Side-chain recognition between an antibody Fv and a glyoxalase superfamily protein

The target is a Glyoxalase/Bleomycin resistance protein/Dioxygenase superfamily protein from Alphaproteobacteria.

Target sequence: MAPAAGYPTLRVARPANDLAALHRFYCDGAGFSELTSFDHNGYQGLILGIPEAKWHLELLREEGVRAPRCNSDEHLLVLYMPEDQLWQTAIDRMQHHGYKPVRSHNPYWDDVGMTFEDPEGYRIVFQRRAWTL

Starting Fv, numbered sequentially along each chain: VH: QVQLVESGGGVVQPGRSLRLSCAASGFTFSSYDMHWVRQAPGKGLEWVALITPGGVIKYYSDSVKGRFTISRDNSKNTLYLQLKSLRPDDTAVYYCVGGIRRNTNELYAHWGQGTLVTVSS VL: DIQMTQSPSSLSASIGDRVTITCRASRHISNFLNWYQHKPGRAPKLLIYEASNLQAGVPSRFSGSGSGTDFTFTISSLQPEDFATYYCQQGSSSPYAFGGGTKVDIK

All structures and outcomes here are computed predictions, and none has been confirmed by experiment.

Trial 1. After VH G54A and Y59M in CDR-H2 and VL I29S in CDR-L1, predicted binding deteriorates sharply. In the starting design, the first reference, VH G54 makes backbone hydrogen bonds to target E34 and S37. VH Y59 hydrogen-bonds to the backbone of target A20 and rests against R24, while VL I29 only grazes target H96. The variant cannot be placed reliably. Methionine lacks the tyrosine ring and hydroxyl, and alanine may crowd the target strand, but their effects cannot be separated.

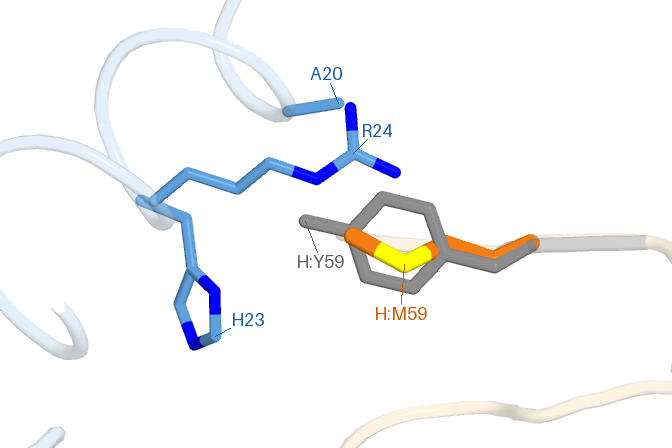
VH Y59M laid onto the reference pose, with the old side chain gray, the new one orange, and target A20, H23 and R24 blue. Here and below, any dashes link polar atoms that lie close in one sampled model; the text counts only contacts that most of the models share.

Trial 2. Consider VH I57V in CDR-H2, which is predicted to improve binding. Valine meets the same largely nonpolar patch as isoleucine: target L19, A20, H23 and L46. Nearby, VH Y59 gains packing against target H23 and a hydrogen bond to the R24 backbone. VL S93 reaches target H97, although VH V56 leaves target Q44. The shorter side chain plausibly lets the loop settle against the helix. This variant becomes the reference.

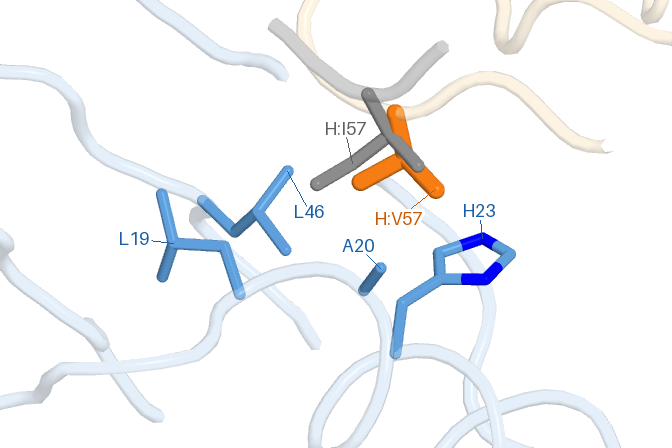
VH I57V with target L19, A20, H23 and L46.

Trial 3. As a result of VH V57I with VL S92G and S93Y in CDR-L3, much predicted affinity is lost. In the reference, VH V57 occupies the nonpolar patch, VL S92 makes a backbone hydrogen bond to target H97, and VL S93 lies against target D28 and H97. No dependable arrangement emerges for the variant. Because the starting design accommodates isoleucine, suspicion falls on the added flexibility and bulk in CDR-L3, though neither is isolated.

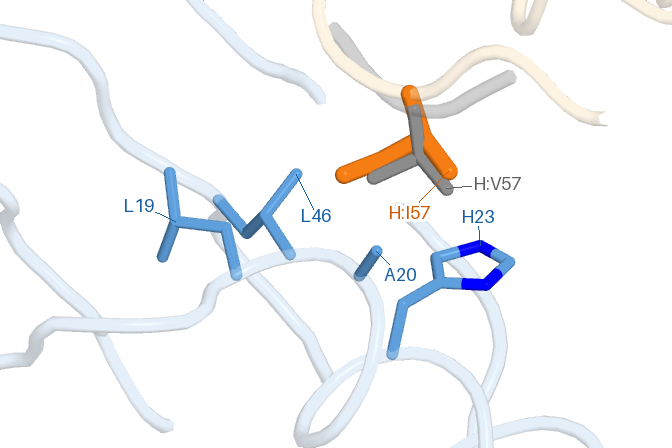
VH V57I with target L19, A20, H23 and L46.

Trial 4. The VL S30D variant, altered in CDR-L1, is compared with the reference, and its predicted binding is judged far better. Serine has no lasting contact with the target, whereas aspartate hydrogen-bonds to target H96. A carboxylate reaches farther than a hydroxyl and readily accepts a hydrogen bond from histidine, which probably contributes to the gain. Packing also appears between VL R27 and target H97, VH Y59 and target A20, and VH T104 and target D28. In exchange, backbone hydrogen bonds between VH Y59 and target R24 and between VL H28 and target H96 disappear, as does VL S93's contact with target H97. The substitution is carried forward.

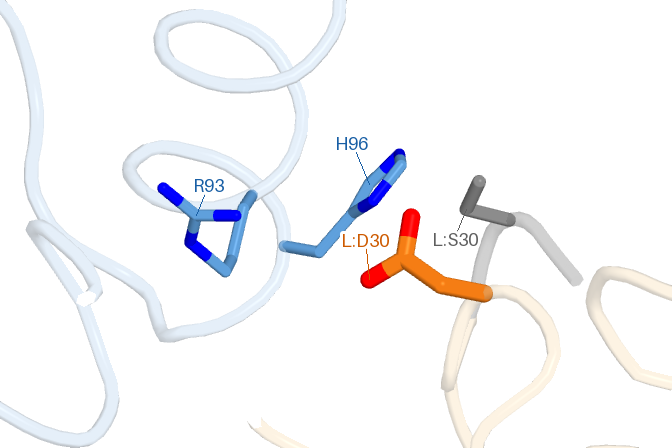
VL S30D with target R93 and H96.

Trial 5. When VH P53K in CDR-H2 is modeled, the stability of the complex is essentially unaffected. Proline rests against target E34; lysine keeps that contact and adds a hydrogen bond to the E34 backbone. However, VH D33 now lies close to the same glutamate, and repulsion between the acids may cancel the benefit. The reference keeps proline.

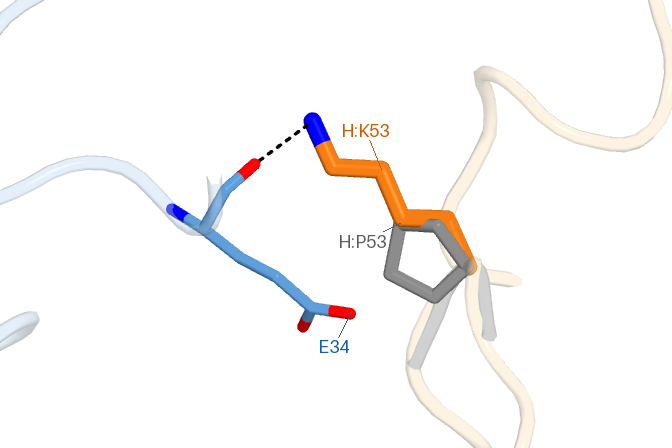
VH P53K with target E34.

Trial 6. Predicted binding after VH G54V deteriorates greatly. Glycine makes a backbone hydrogen bond to target E34, which valine exchanges for packing against target S37 and F38. VH V56 gains contact with target L19, but VH P53, Y59 and T104 lose their packing against target E34, R24 and D28, respectively. A branched side chain seems to displace the loop where glycine permits a close approach, and the new packing does not compensate.

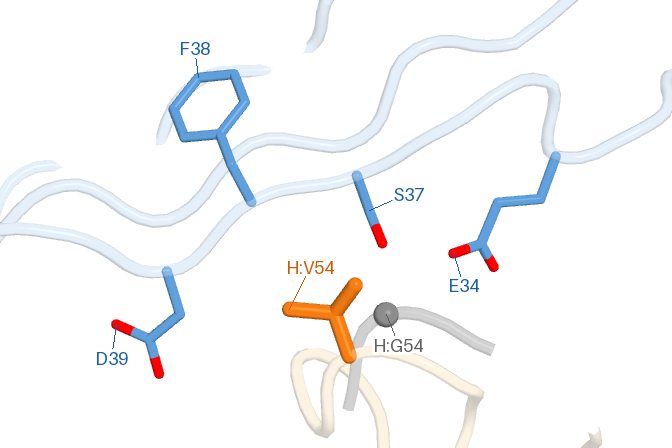
VH G54V with target E34, S37, F38 and D39.

Trial 7. Consider VH R101H in CDR-H3, VL R27Y in CDR-L1 and VL Y96H in CDR-L3, which together are expected to worsen binding severely. In the reference, VH R101 forms a salt bridge with target D28, which VL Y96 only brushes. VL R27 hydrogen-bonds to the backbone of target H96 and lies along H96 and H97. The variant's position on the target is uncertain. Removing both long, cationic side chains is a plausible cause, since histidine is shorter and mostly neutral and tyrosine is uncharged.

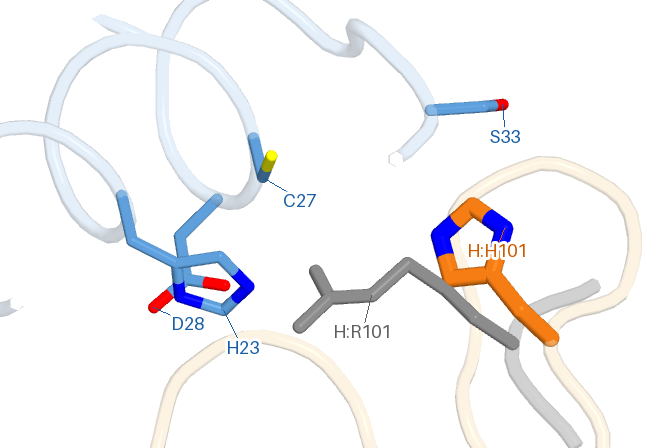
VH R101H laid onto the reference pose, with target H23, C27, D28 and S33.

Trial 8. As a result of VH V56M and Y59G in CDR-H2 and VL S94M in CDR-L3, computed affinity falls steeply. Beforehand, VH V56 touches target S37 and L46, VH Y59 spans target A20, H23 and R24 through packing and hydrogen bonds, and VL S94 hydrogen-bonds to target R24. The variant yields no trustworthy complex. Glycine cannot replace an aromatic ring, nor methionine a hydroxyl, so a weakened hold on this helix is a reasonable inference, without singling out one substitution.

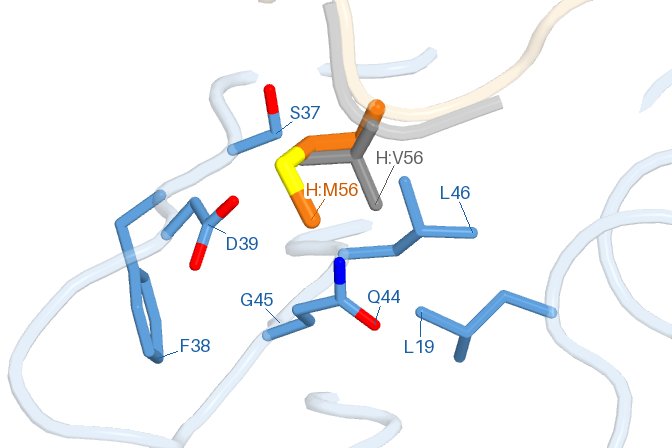
VH V56M with target L19, S37, F38, D39, Q44, G45 and L46.

Trial 9. Set against the reference, the VL S92N variant is judged worse in predicted binding. Asparagine retains both the backbone and side-chain hydrogen bonds that serine makes to target H97, and adds packing there. Yet VL R27 no longer lies against target H96 and H97, and VH T104 leaves target D28. The larger amide appears to gain its contact at the expense of others.

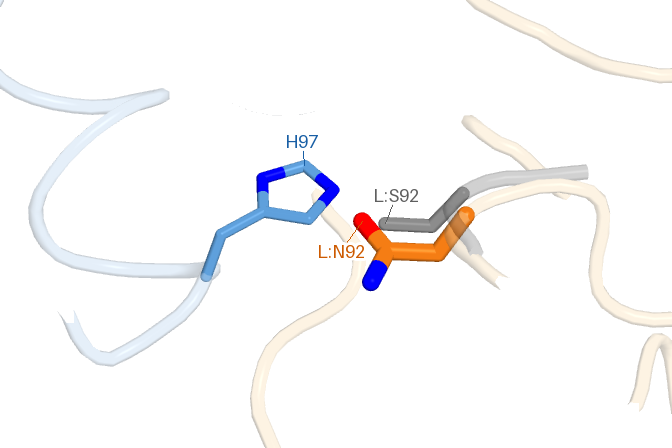
VL S92N with target H97.

Trial 10. When VH D33E in CDR-H1 is modeled together with VH P53K and V56L, the complex is stabilized. Valine touches target S37 and L46, whereas leucine extends across S37, D39, Q44 and G45 on the target's strands. VH K53 replaces proline's packing with a backbone hydrogen bond to target E34. Less favorably, VH E33 brings a like charge near E34, where aspartate has no persistent contact, and VH V57 loses target L46. Since P53K alone changes little, leucine's reach is an attractive explanation, but it is not isolated. All three substitutions enter the reference.

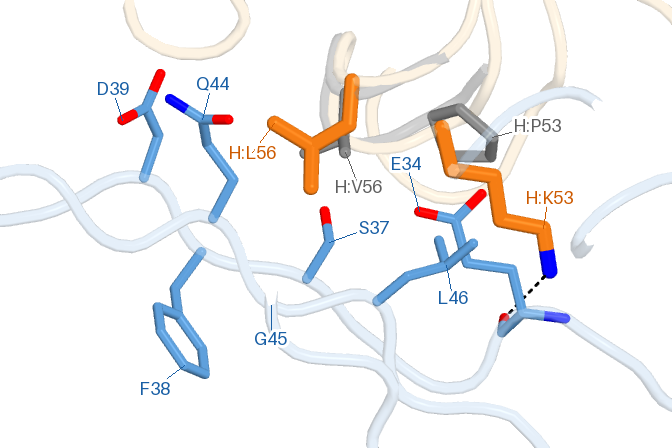
VH V56L and P53K with target E34, S37, F38, D39, Q44, G45 and L46.

Trial 11. After VH T104S in CDR-H3 with VL D30G and S92G, predicted binding deteriorates markedly. Threonine sits against target D28 and R93, while serine merely skims G31 and R93. VL G30 loses aspartate's hydrogen bond to target H96, and VL G92 keeps only the backbone bond to target H97. VL R27 also loosens its hold on these histidines, and VL S94 loses a hydrogen bond to target R24. Each substitution trims a contacting side chain, and the losses probably accumulate.

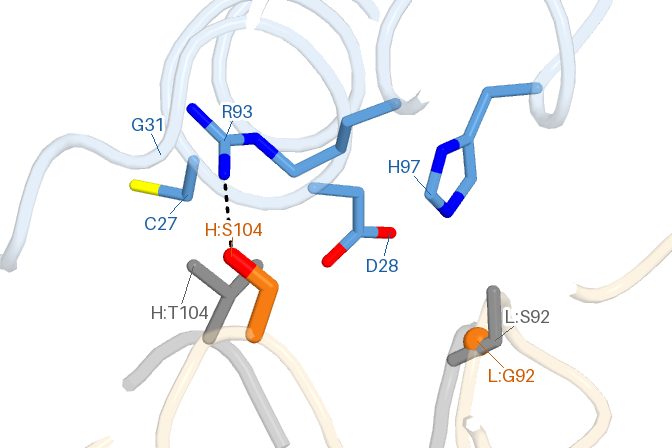
VH T104S and VL S92G with target C27, D28, G31, R93 and H97.

Trial 12. Consider VL F32L in CDR-L1, which is predicted to worsen binding. Phenylalanine lies against target R93, whereas leucine finds no stable contact. VH T104 also shifts from target D28 to G31. Hydrophobicity alone seems insufficient here: a flat ring offers arginine a broad face that the shorter, branched leucine lacks.

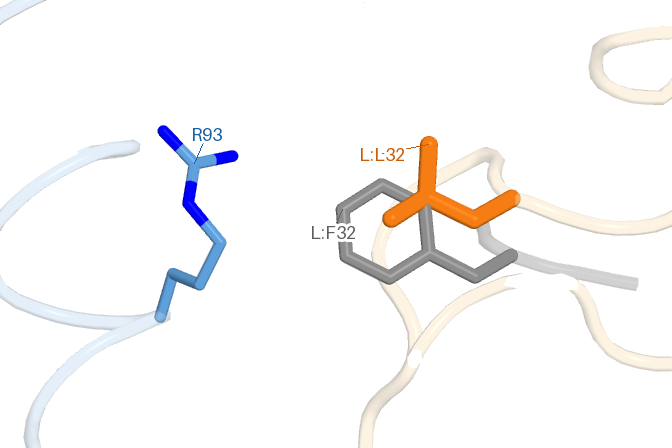
VL F32L with target R93.

Trial 13. As a result of VL R27E, a great deal of modeled affinity is lost. Arginine runs along target H96 and H97 and hydrogen-bonds to the H96 backbone; glutamate scarcely reaches H96. VH Y59 also loses its packing against target A20. Glutamate is shorter and cannot donate a hydrogen bond to a carbonyl, which may explain why an acid suits VL position 30 but not this one, although both face the same histidine.

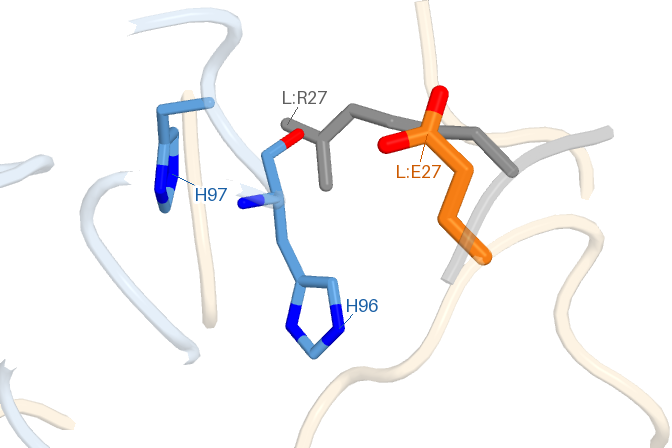
VL R27E with target H96 and H97.

Trial 14. The VH T52R variant, altered in CDR-H2, is weighed against the reference, and its computed binding is worse. Arginine preserves threonine's contact with target H23 and adds a salt bridge to target D28. VH V57 regains target L46, and VH E33 is no longer close to target E34. Against this, VH K53 loses its backbone hydrogen bond to E34 and VH L56 leaves target G45. The contacts do not clearly explain the result; the bulky arginine may disturb the loop while adding little at an acid already paired with VH R101.

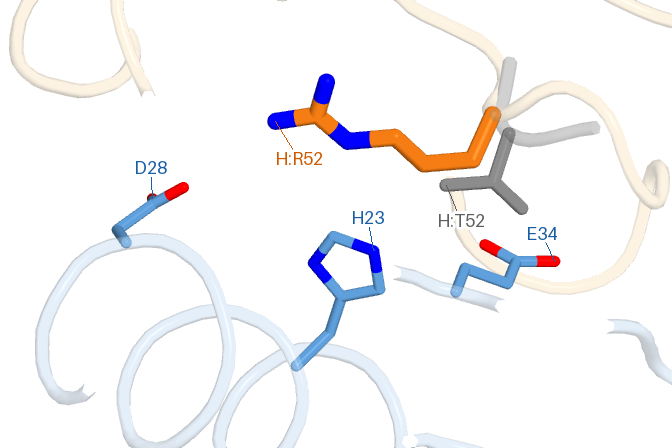
VH T52R with target H23, D28 and E34.

Trial 15. When VH T52N, K53A and G54R are modeled, the complex is strongly destabilized. In the reference, VH T52 touches target H23, and VH K53 and G54 make backbone hydrogen bonds to target E34. The variant has no well-defined binding orientation. The result fits a need for glycine at position 54, as G54V suggests, though the neighboring substitutions may contribute.

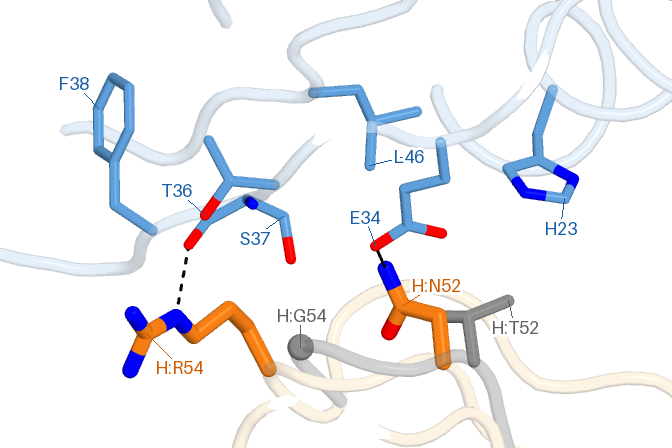
VH G54R and T52N with target H23, E34, T36, S37, F38 and L46.

Trial 16. Predicted binding after VH L56T with VL F32Y and S94K deteriorates greatly. Threonine keeps only target S37 among leucine's contacts, and tyrosine makes only glancing contact with target R93, where phenylalanine packs. Lysine gives up serine's side-chain hydrogen bond to target R24 but gains hydrogen bonds to target H23 and D28 and a salt bridge to D28. VL Y96 also bonds to D28, and VH V57 regains target L46. Meanwhile, VH Y59 loses its hydrogen bond to target H23 and its packing against H23 and R24. The added polar contacts apparently cannot repay the lost packing.

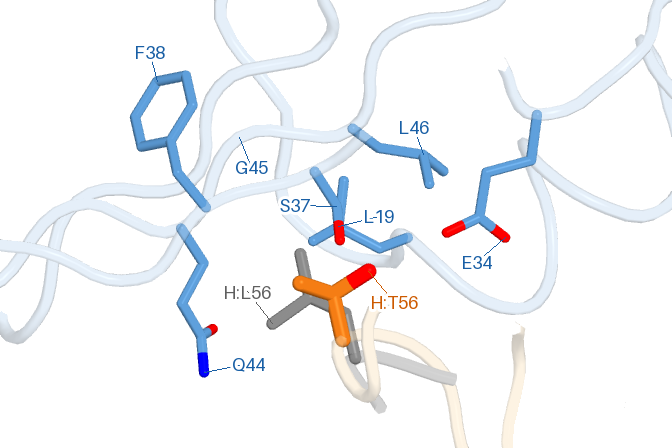
VH L56T with target L19, E34, S37, F38, Q44, G45 and L46.

The best design is the reference established in trial 10, carrying VH D33E, P53K, V56L and I57V and VL S30D. Its predicted binding is far better than that of the starting design, and its interface is modeled with confidence.

Final sequence: VH: QVQLVESGGGVVQPGRSLRLSCAASGFTFSSYEMHWVRQAPGKGLEWVALITKGGLVKYYSDSVKGRFTISRDNSKNTLYLQLKSLRPDDTAVYYCVGGIRRNTNELYAHWGQGTLVTVSS VL: DIQMTQSPSSLSASIGDRVTITCRASRHIDNFLNWYQHKPGRAPKLLIYEASNLQAGVPSRFSGSGSGTDFTFTISSLQPEDFATYYCQQGSSSPYAFGGGTKVDIK

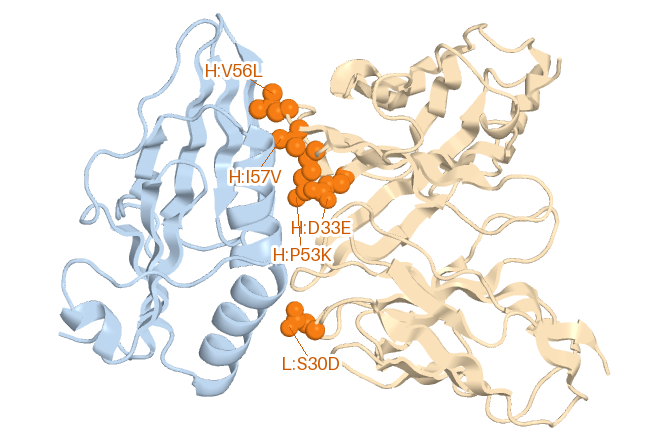
The whole final complex, with the target pale blue, the Fv pale orange, and side chains that differ from the start as orange spheres.

The predictions favor a closely fitted CDR-H2. Against the target helix bearing L19, A20, H23 and R24, they prefer a compact valine at VH 57, beside a tyrosine at VH 59 that both packs and hydrogen-bonds. Along the target strands, they favor glycine at VH 54, with backbone hydrogen bonds from VH 53 and 54 to target E34. Leucine suits VH 56, although its benefit is seen only in combination.

Around target R93, H96 and H97, the predictions favor a long hydrogen-bond donor at VL R27, a short carboxylate at VL D30, an aromatic face at VL F32 and a small hydroxyl at VL S92. On the weaker evidence of combined substitutions, they also favor keeping VH R101 paired with target D28, VH T104 against target D28 and R93, and VL S94 bonded to target R24.

They disfavor added bulk at VH 52, VH 54 and VL 92, an acid at VL 27, loss of the ring at VL 32, and trimming several contacting side chains at once. Extra salt bridges to target D28 bring no net predicted gain in variants that also give up established packing and hydrogen bonds.